# Recognizing a helical surface on a MarR regulator with a nanobody

A helical surface that mixes nonpolar and charged side chains poses a double problem: a binder must cover the hydrocarbon closely while leaving the charges with partners or access to water. The target here, a MarR family transcriptional regulator from Alphaproteobacteria, presented such a surface to a nanobody. Nothing was measured, and all structures and effects on binding came from computational prediction.

Target sequence: MSFQKEKSAGFLANQMARLFAKGLQQRIRPLGLAPAQFMTLLALWDEDGLTQSELVRRLDVEQATMANTLTRMERDGLIERRTRPDDGRSQSVHLTPRAVELRDPATAAARAQNEAALAEFSEEERQTFLALMRRAIGAMHQD

Starting nanobody: QVQLQESGGGLVQAGGSLRLSCAASGNTISDYSNGWYRQAPGKEREFVAAIFQDGSTFYADSVKGRFTISRDNAKNTVYLQMNSLKPEDTAVYYCASSYRRYWGQGTQVTVSS

Structure prediction before any mutation:
């Protein structure tokens, strides 16, 4: 390829994303979780009671994708929906006791994937890598 | 009041085995998930193993294939069988119930090379 893929941030980011997702899937599948469900749980473990729109914004996914993920999570007993007291038209998403129990084993699995992926990095390199990724992500979110 | 008490720690040579016990009172262990965690000096407490209500289990990568979590509902006790121990397994081991995050006092495991 004449396009120099090894110098393309977009190409490398896409490849890395696929590899991270594959490794995560292998580690969380025994818990009954898919990667999209895990990402949704990360947001809810941080702040329970989010709406679908709030989850879409936090996770950078399409509304339809989020709706499908939430439907599967509800079917799997990981979340339940509640009507908000102040707004009867919106529903908040809440963790079930099963989902609460999964936090520690699932985050340990994700940590192990991150450790495996970054094993050759020094601590300084890890900090720089994460900072640069956050900065690039932030630039892409700005209006 | 829920109380959890670990026992069975000690000093063991690398390659050896230990069995940790976590006796619970004040709750029924089969109603919740139960887990083992460990904390090495200067490190954060890390997850080791869990046993869920339905009896299914899950293990950290570092211990999978070497450690086995189990429970005896009649004795209200959770166990961790630790085989093929390595110096890296040296830590204080804690048992925990996921409901309300009750913790035991910890039991020391030291694995010598």
């Amino acid at each position: 390829m004449s396009f120099q893929k090894e110098k393309s941030a977009g190409f490398l980011a896409n490849q890395m994303a696929r590899l991270f997702a594959k490794g995560l899937q292998q580690r969380i599948r025994p818990l009954g979780l898919a990667p999209a469900q895990f990402m949704t749980l990360l947001a809810l473990w941080d702040e329970d009671g989010l709406t679908q729109s709030e989850l879409v914004r936090r996770l950078d996914v399409e509304q339809a994708t989020m709706a499908n993920t939430l439907t599967r999570m509800e079917r799997d007993g990981l979340i339940e929906r509640r009507t908000r007291p102040d707004d009867g038209r919106s529903q908040s998403v809440h963790l079930t006791p099963r989902a609460v129990e999964l936090r520690d084993p699932a985050t340990a699995a994700a940590r192990a994937q991150n450790e495996a992926a970054l094993a050759e990095f020094s601590e300084e390199e890890r900090q720089t890598f994460l900072a640069l990724m956050r900065r690039a992500i932030g630039a892409m979110h700005q209006d | 009041q829920v109380q959890l008490q670990e026992s069975g720690g000690g000093l063991v040579q690398a390659g050896g085995s230990l069995r940790l016990s976590c006796a619970a009172s004040g709750n029924t262990i089969s109603d919740y998930s139960n887990g083992w965690y460990r904390q090495a000096p200067g490190k954060e407490r890390e997850f080791v193993a869990a046993i869920f209500q339905d009896g299914s289990t899950f293990y950290a990568d570092s211990v999978k294939g070497r450690f086995t979590i189990s429970r005896d509902n009649a004795k209200n006790t959770v166990y961790l069988q630790m085989n093929s121990l390595k110096p890296e397994d040296t830590a204080v081991y804690y048992c925990a119930s996921s409901y309300r995050r009750y913790w035991g006092q910890g039991t020391q495991v030291t694995v010598s090379s």

Residues are numbered sequentially along each chain, without an antibody numbering scheme. Each step was compared with the baseline, the best design up to that point.

## Ser33 in CDR1 and the aromatic pair in CDR2

The first step, Ser33Lys in the binder's CDR1, was predicted to be very harmful. Serine had rested against the target's Glu101. Lysine might have paired with that acid, but the variant could not be placed reliably on the target, suggesting that charge complementarity was not enough here.

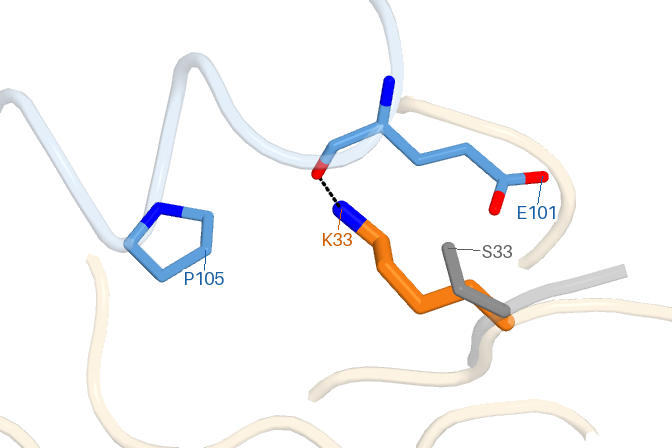
Ser33Lys beside the target's Glu101 and Pro105, with the old side chain gray, the new one orange and target residues blue. Throughout, dashed lines are the polar contacts of just the one model drawn; some don't hold up in repeat predictions, and the text doesn't count them.

With Phe52Met in CDR2, computed binding went down. The binder's phenylalanine had covered a nonpolar patch formed by the target's Leu31, Leu102 and Pro105. Methionine is also hydrophobic, but its flexible chain probably substituted poorly for a flat ring, and the binding geometry became uncertain.

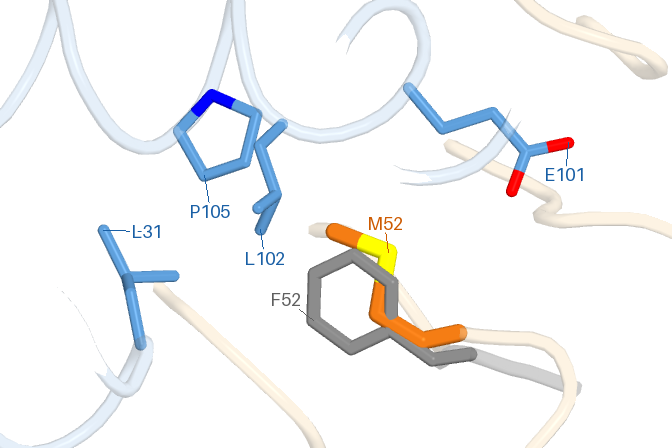
Phe52Met with the target's Leu31, Glu101, Leu102 and Pro105.

Phe58Ile, also in CDR2, made the modelled interface deteriorate sharply. This second ring had lain against the target's Pro30, Leu31 and Pro105. No dependable arrangement emerged with isoleucine, whose shorter, branched shape may have failed to span those residues.

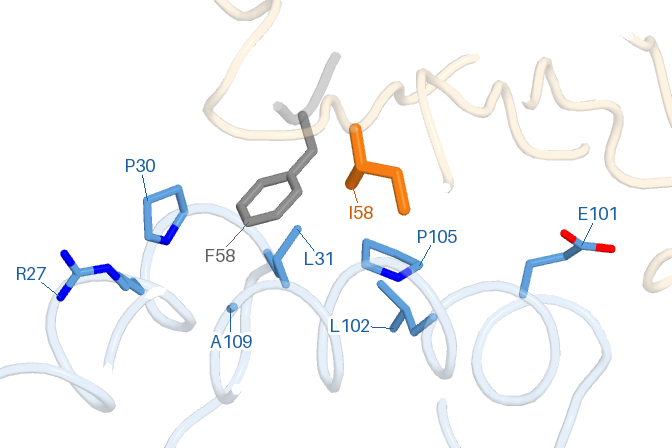
Phe58Ile near the target's Pro30, Leu31 and Pro105.

Predicted affinity decreased steeply with Ser33Asn. Asparagine kept the binder position polar and uncharged, yet serine's contact with the target's Glu101 gave way to an ill-defined complex. Even a modest increase in bulk may have been too much.

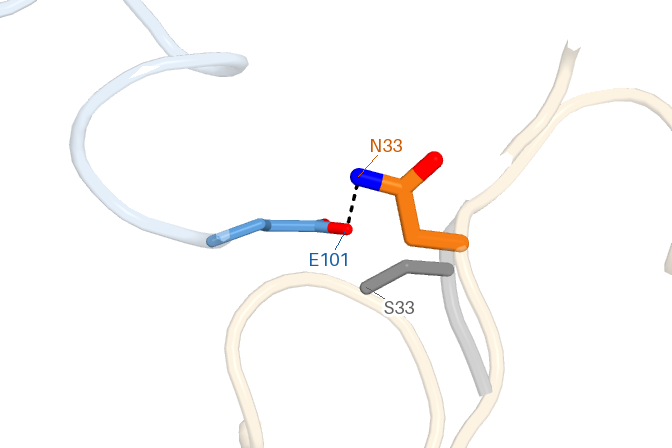
Ser33Asn next to the target's Glu101.

Phe52Trp was computed to be highly unfavorable. Tryptophan preserved aromaticity, but the binder no longer settled convincingly over the target's Leu31, Leu102 and Pro105. The patch apparently called for a ring of a particular size.

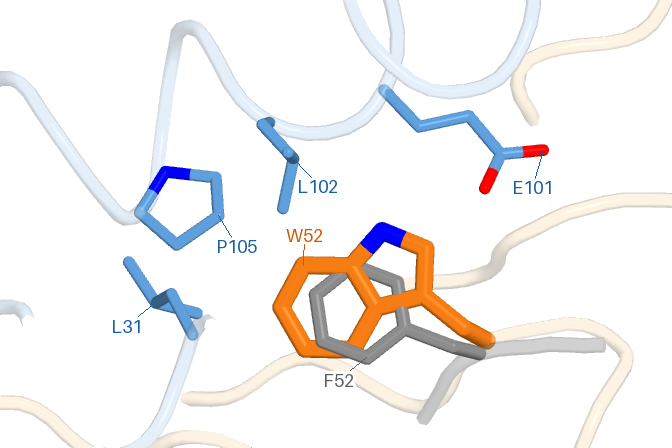
Phe52Trp, overlaid on the earlier design's pose, with the target's Leu31, Leu102 and Pro105.

Computed binding also fell far below the baseline with Ser33Gln. The longer amide could in principle have donated a hydrogen bond to the target's Glu101, which serine had touched, but no trustworthy model of the complex supported this.

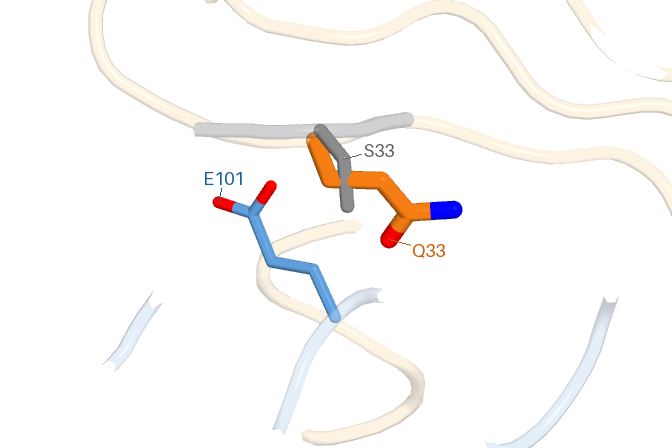
Ser33Gln, overlaid on the earlier design's pose, beside the target's Glu101.

Ser33Arg was predicted to be strongly harmful. Arginine is a classic partner for a carboxylate, yet putting it in serine's place beside the target's Glu101 left the docking unresolved. As with lysine, an opposite charge did not seem to compensate for a poor fit.

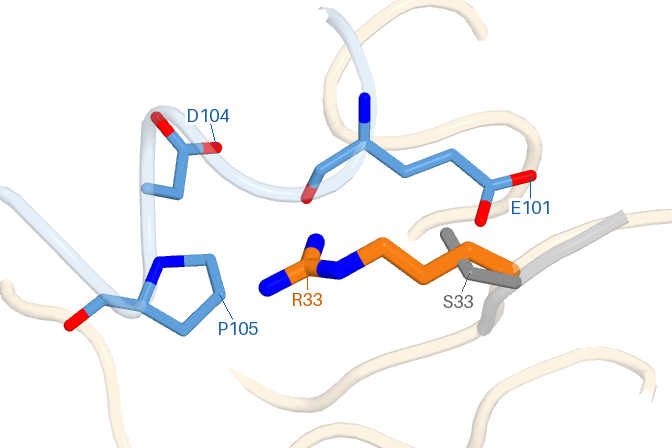
Ser33Arg, overlaid on the earlier design's pose, with the target's Glu101, Asp104 and Pro105.

The modelled interface deteriorated severely with Phe52Gly. This replacement removed the whole side chain that had covered the target's Leu31, Leu102 and Pro105, and it loosened the backbone. Either effect could have explained why the binder found no clear position.

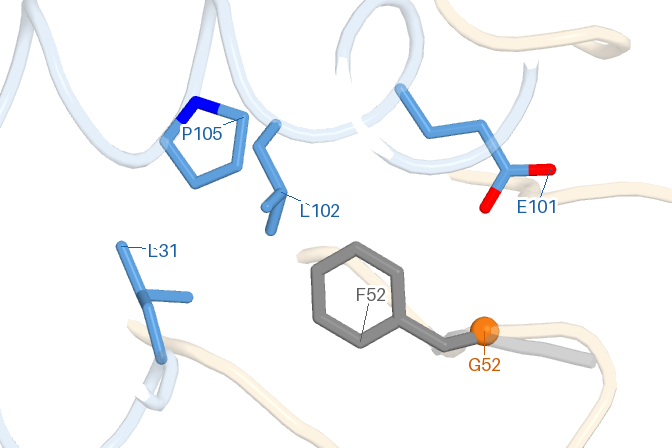
Phe52Gly, overlaid on the earlier design's pose, with the target's Leu31, Leu102 and Pro105.

Phe58His brought a large decrease in predicted affinity. Histidine kept a flat ring, but a smaller, polar one, presumably ill suited to the hydrocarbon of the target's Pro30, Leu31 and Pro105. Its own contacts could not be established.

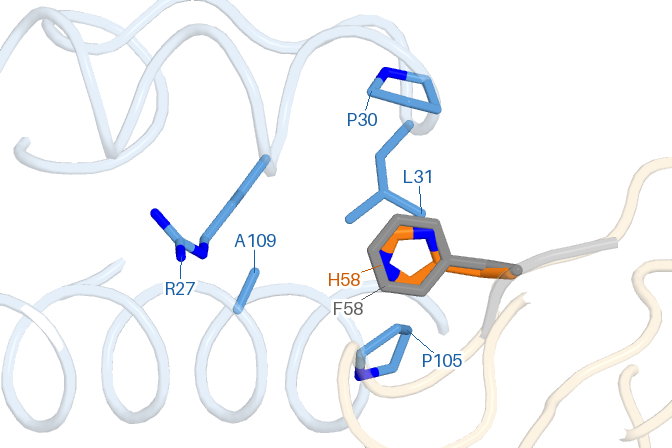
Phe58His, overlaid on the earlier design's pose, near the target's Pro30, Leu31 and Pro105.

Phe58Leu was likewise computed to be very unfavorable. Leucine offered nonpolar character without a ring, and the binder's placement was again doubtful. Taken with isoleucine and histidine, this suggested that the target's two prolines and Leu31 preferred a face both broad and hydrophobic.

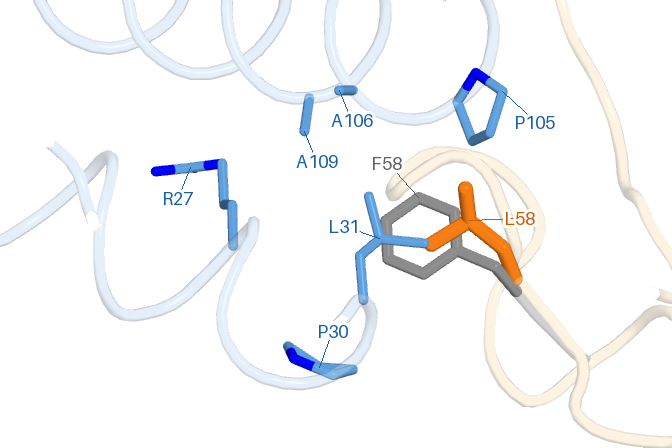
Phe58Leu, overlaid on the earlier design's pose, near the target's Pro30, Leu31 and Pro105.

With Phe52Arg, computed binding dropped a long way. The replacement put a positive charge where the ring had met the target's Leu31, Leu102 and Pro105, and no credible complex resulted. Stripping water from a charge against such a patch would probably be costly.

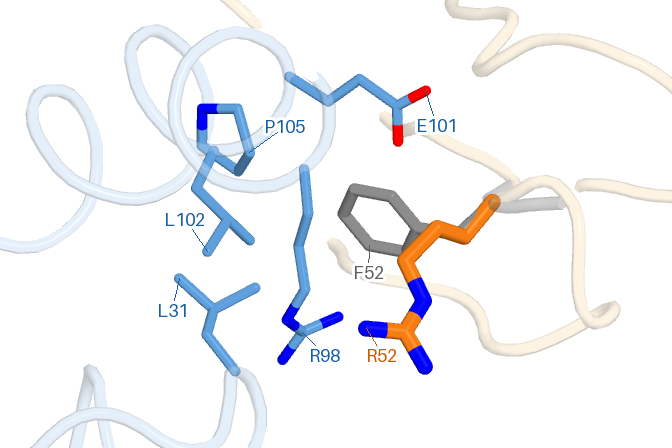
Phe52Arg, overlaid on the earlier design's pose, with the target's Leu31, Leu102 and Pro105.

The opposite charge, Phe52Glu, was also predicted to be highly harmful. A carboxylate had little to offer the leucines and proline that phenylalanine had covered, and the binder's orientation was undetermined. Charge of either sign seemed unsuitable. None of the replacements so far was retained, so the starting design remained the baseline.

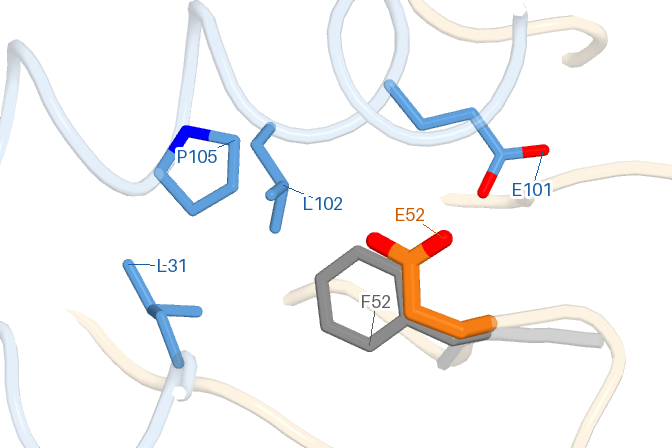
Phe52Glu, overlaid on the earlier design's pose, with the target's Leu31, Leu102 and Pro105.

## CDR3 and CDR1 around the target's Glu101

Ser98Lys in the binder's CDR3 increased predicted affinity and became the baseline. Serine had only grazed the target's Glu101, and lysine made no persistent contact with the target, so a salt bridge from it did not explain the gain. The binder's neighboring Tyr99, however, now lay against the target's Arg103 and Asp104. The benefit may have been indirect, through a repositioned loop.

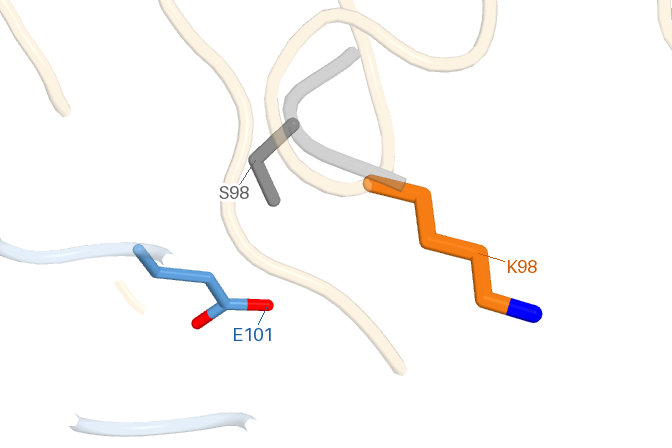
Ser98Lys near the target's Glu101.

On this new baseline, Ser33Ala was computed to be strongly unfavorable and was discarded. The binder's serine had both touched and hydrogen-bonded to the target's Glu101, whereas the alanine variant had no reliable placement. Since alanine is essentially serine without its hydroxyl, the position appeared to need that group as well as small size.

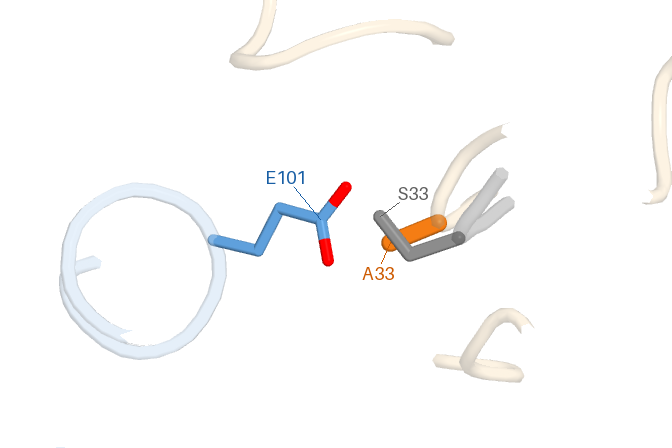
Ser33Ala beside the target's Glu101.

With Lys98Leu, the modelled interface improved greatly, and the replacement was kept. Unlike lysine, leucine nestled against the target's Glu101, plausibly along the hydrocarbon part of its side chain. The binder's Tyr99 left the target's Arg103 and Asp104 and gained contact with Pro97. The salt bridge to Asp104 passed from the binder's Arg100 to its Arg101, the partner in the starting design, although Arg101 also came close to the like charge of the target's Arg103. Lysine and leucine both offer more hydrocarbon than serine, which may have helped to seat the loop, with leucine adding direct contact.

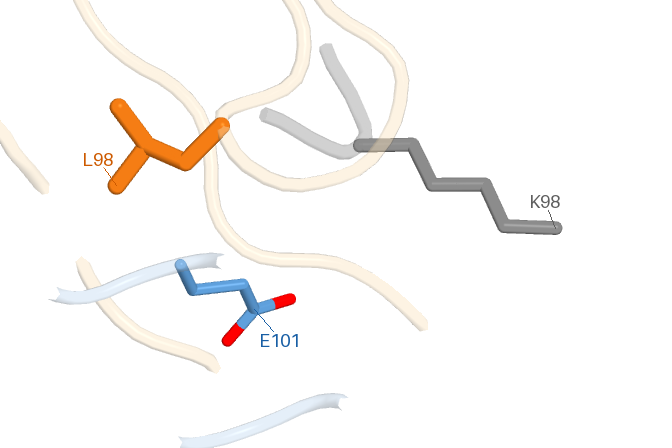
Lys98Leu beside the target's Glu101, with the previous binder overlaid on the new pose.

## The interface as a whole

The best design overall differed from the start only by Ser98Leu. Its predicted binding was far better, and its interface was modelled with confidence.

Final nanobody: QVQLQESGGGLVQAGGSLRLSCAASGNTISDYSNGWYRQAPGKEREFVAAIFQDGSTFYADSVKGRFTISRDNAKNTVYLQMNSLKPEDTAVYYCASLYRRYWGQGTQVTVSS

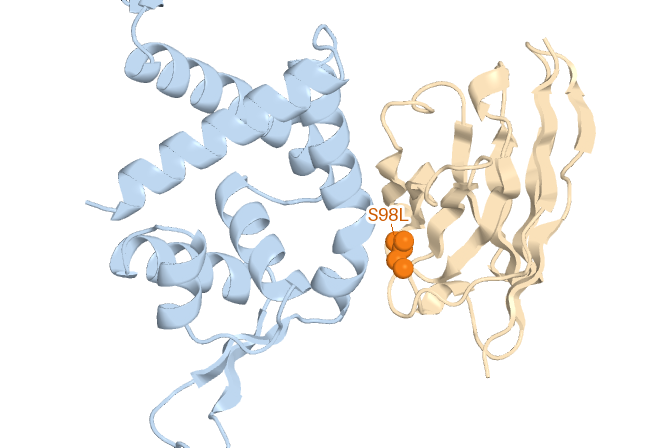
The final complex, with the target pale blue, the binder pale orange and the side chain that differs from the start shown as orange spheres.

The predictions favored phenylalanine at binder positions 52 and 58, together covering the target's Pro30, Leu31, Leu102 and Pro105. Around the target's Glu101, they favored a small hydrogen-bonding serine at 33 and a nonpolar leucine at 98, with the binder's Tyr99 lying against the target's Pro97, Val100 and Glu101.

Other modelled contacts were never tested by replacement. The binder's Tyr37 hydrogen-bonded to the target's Asp104, with which its Arg101 formed a salt bridge. Its Phe47 rested on the target's Asp104, Pro105 and Ala108, and its Asp61 paired with the target's Arg27.

The predictions argued against enlarging Ser33 or removing its hydroxyl, against exchanging either CDR2 phenylalanine for an aliphatic, polar or differently sized side chain, and against assuming that a positive charge near the target's Glu101 would find a partner there.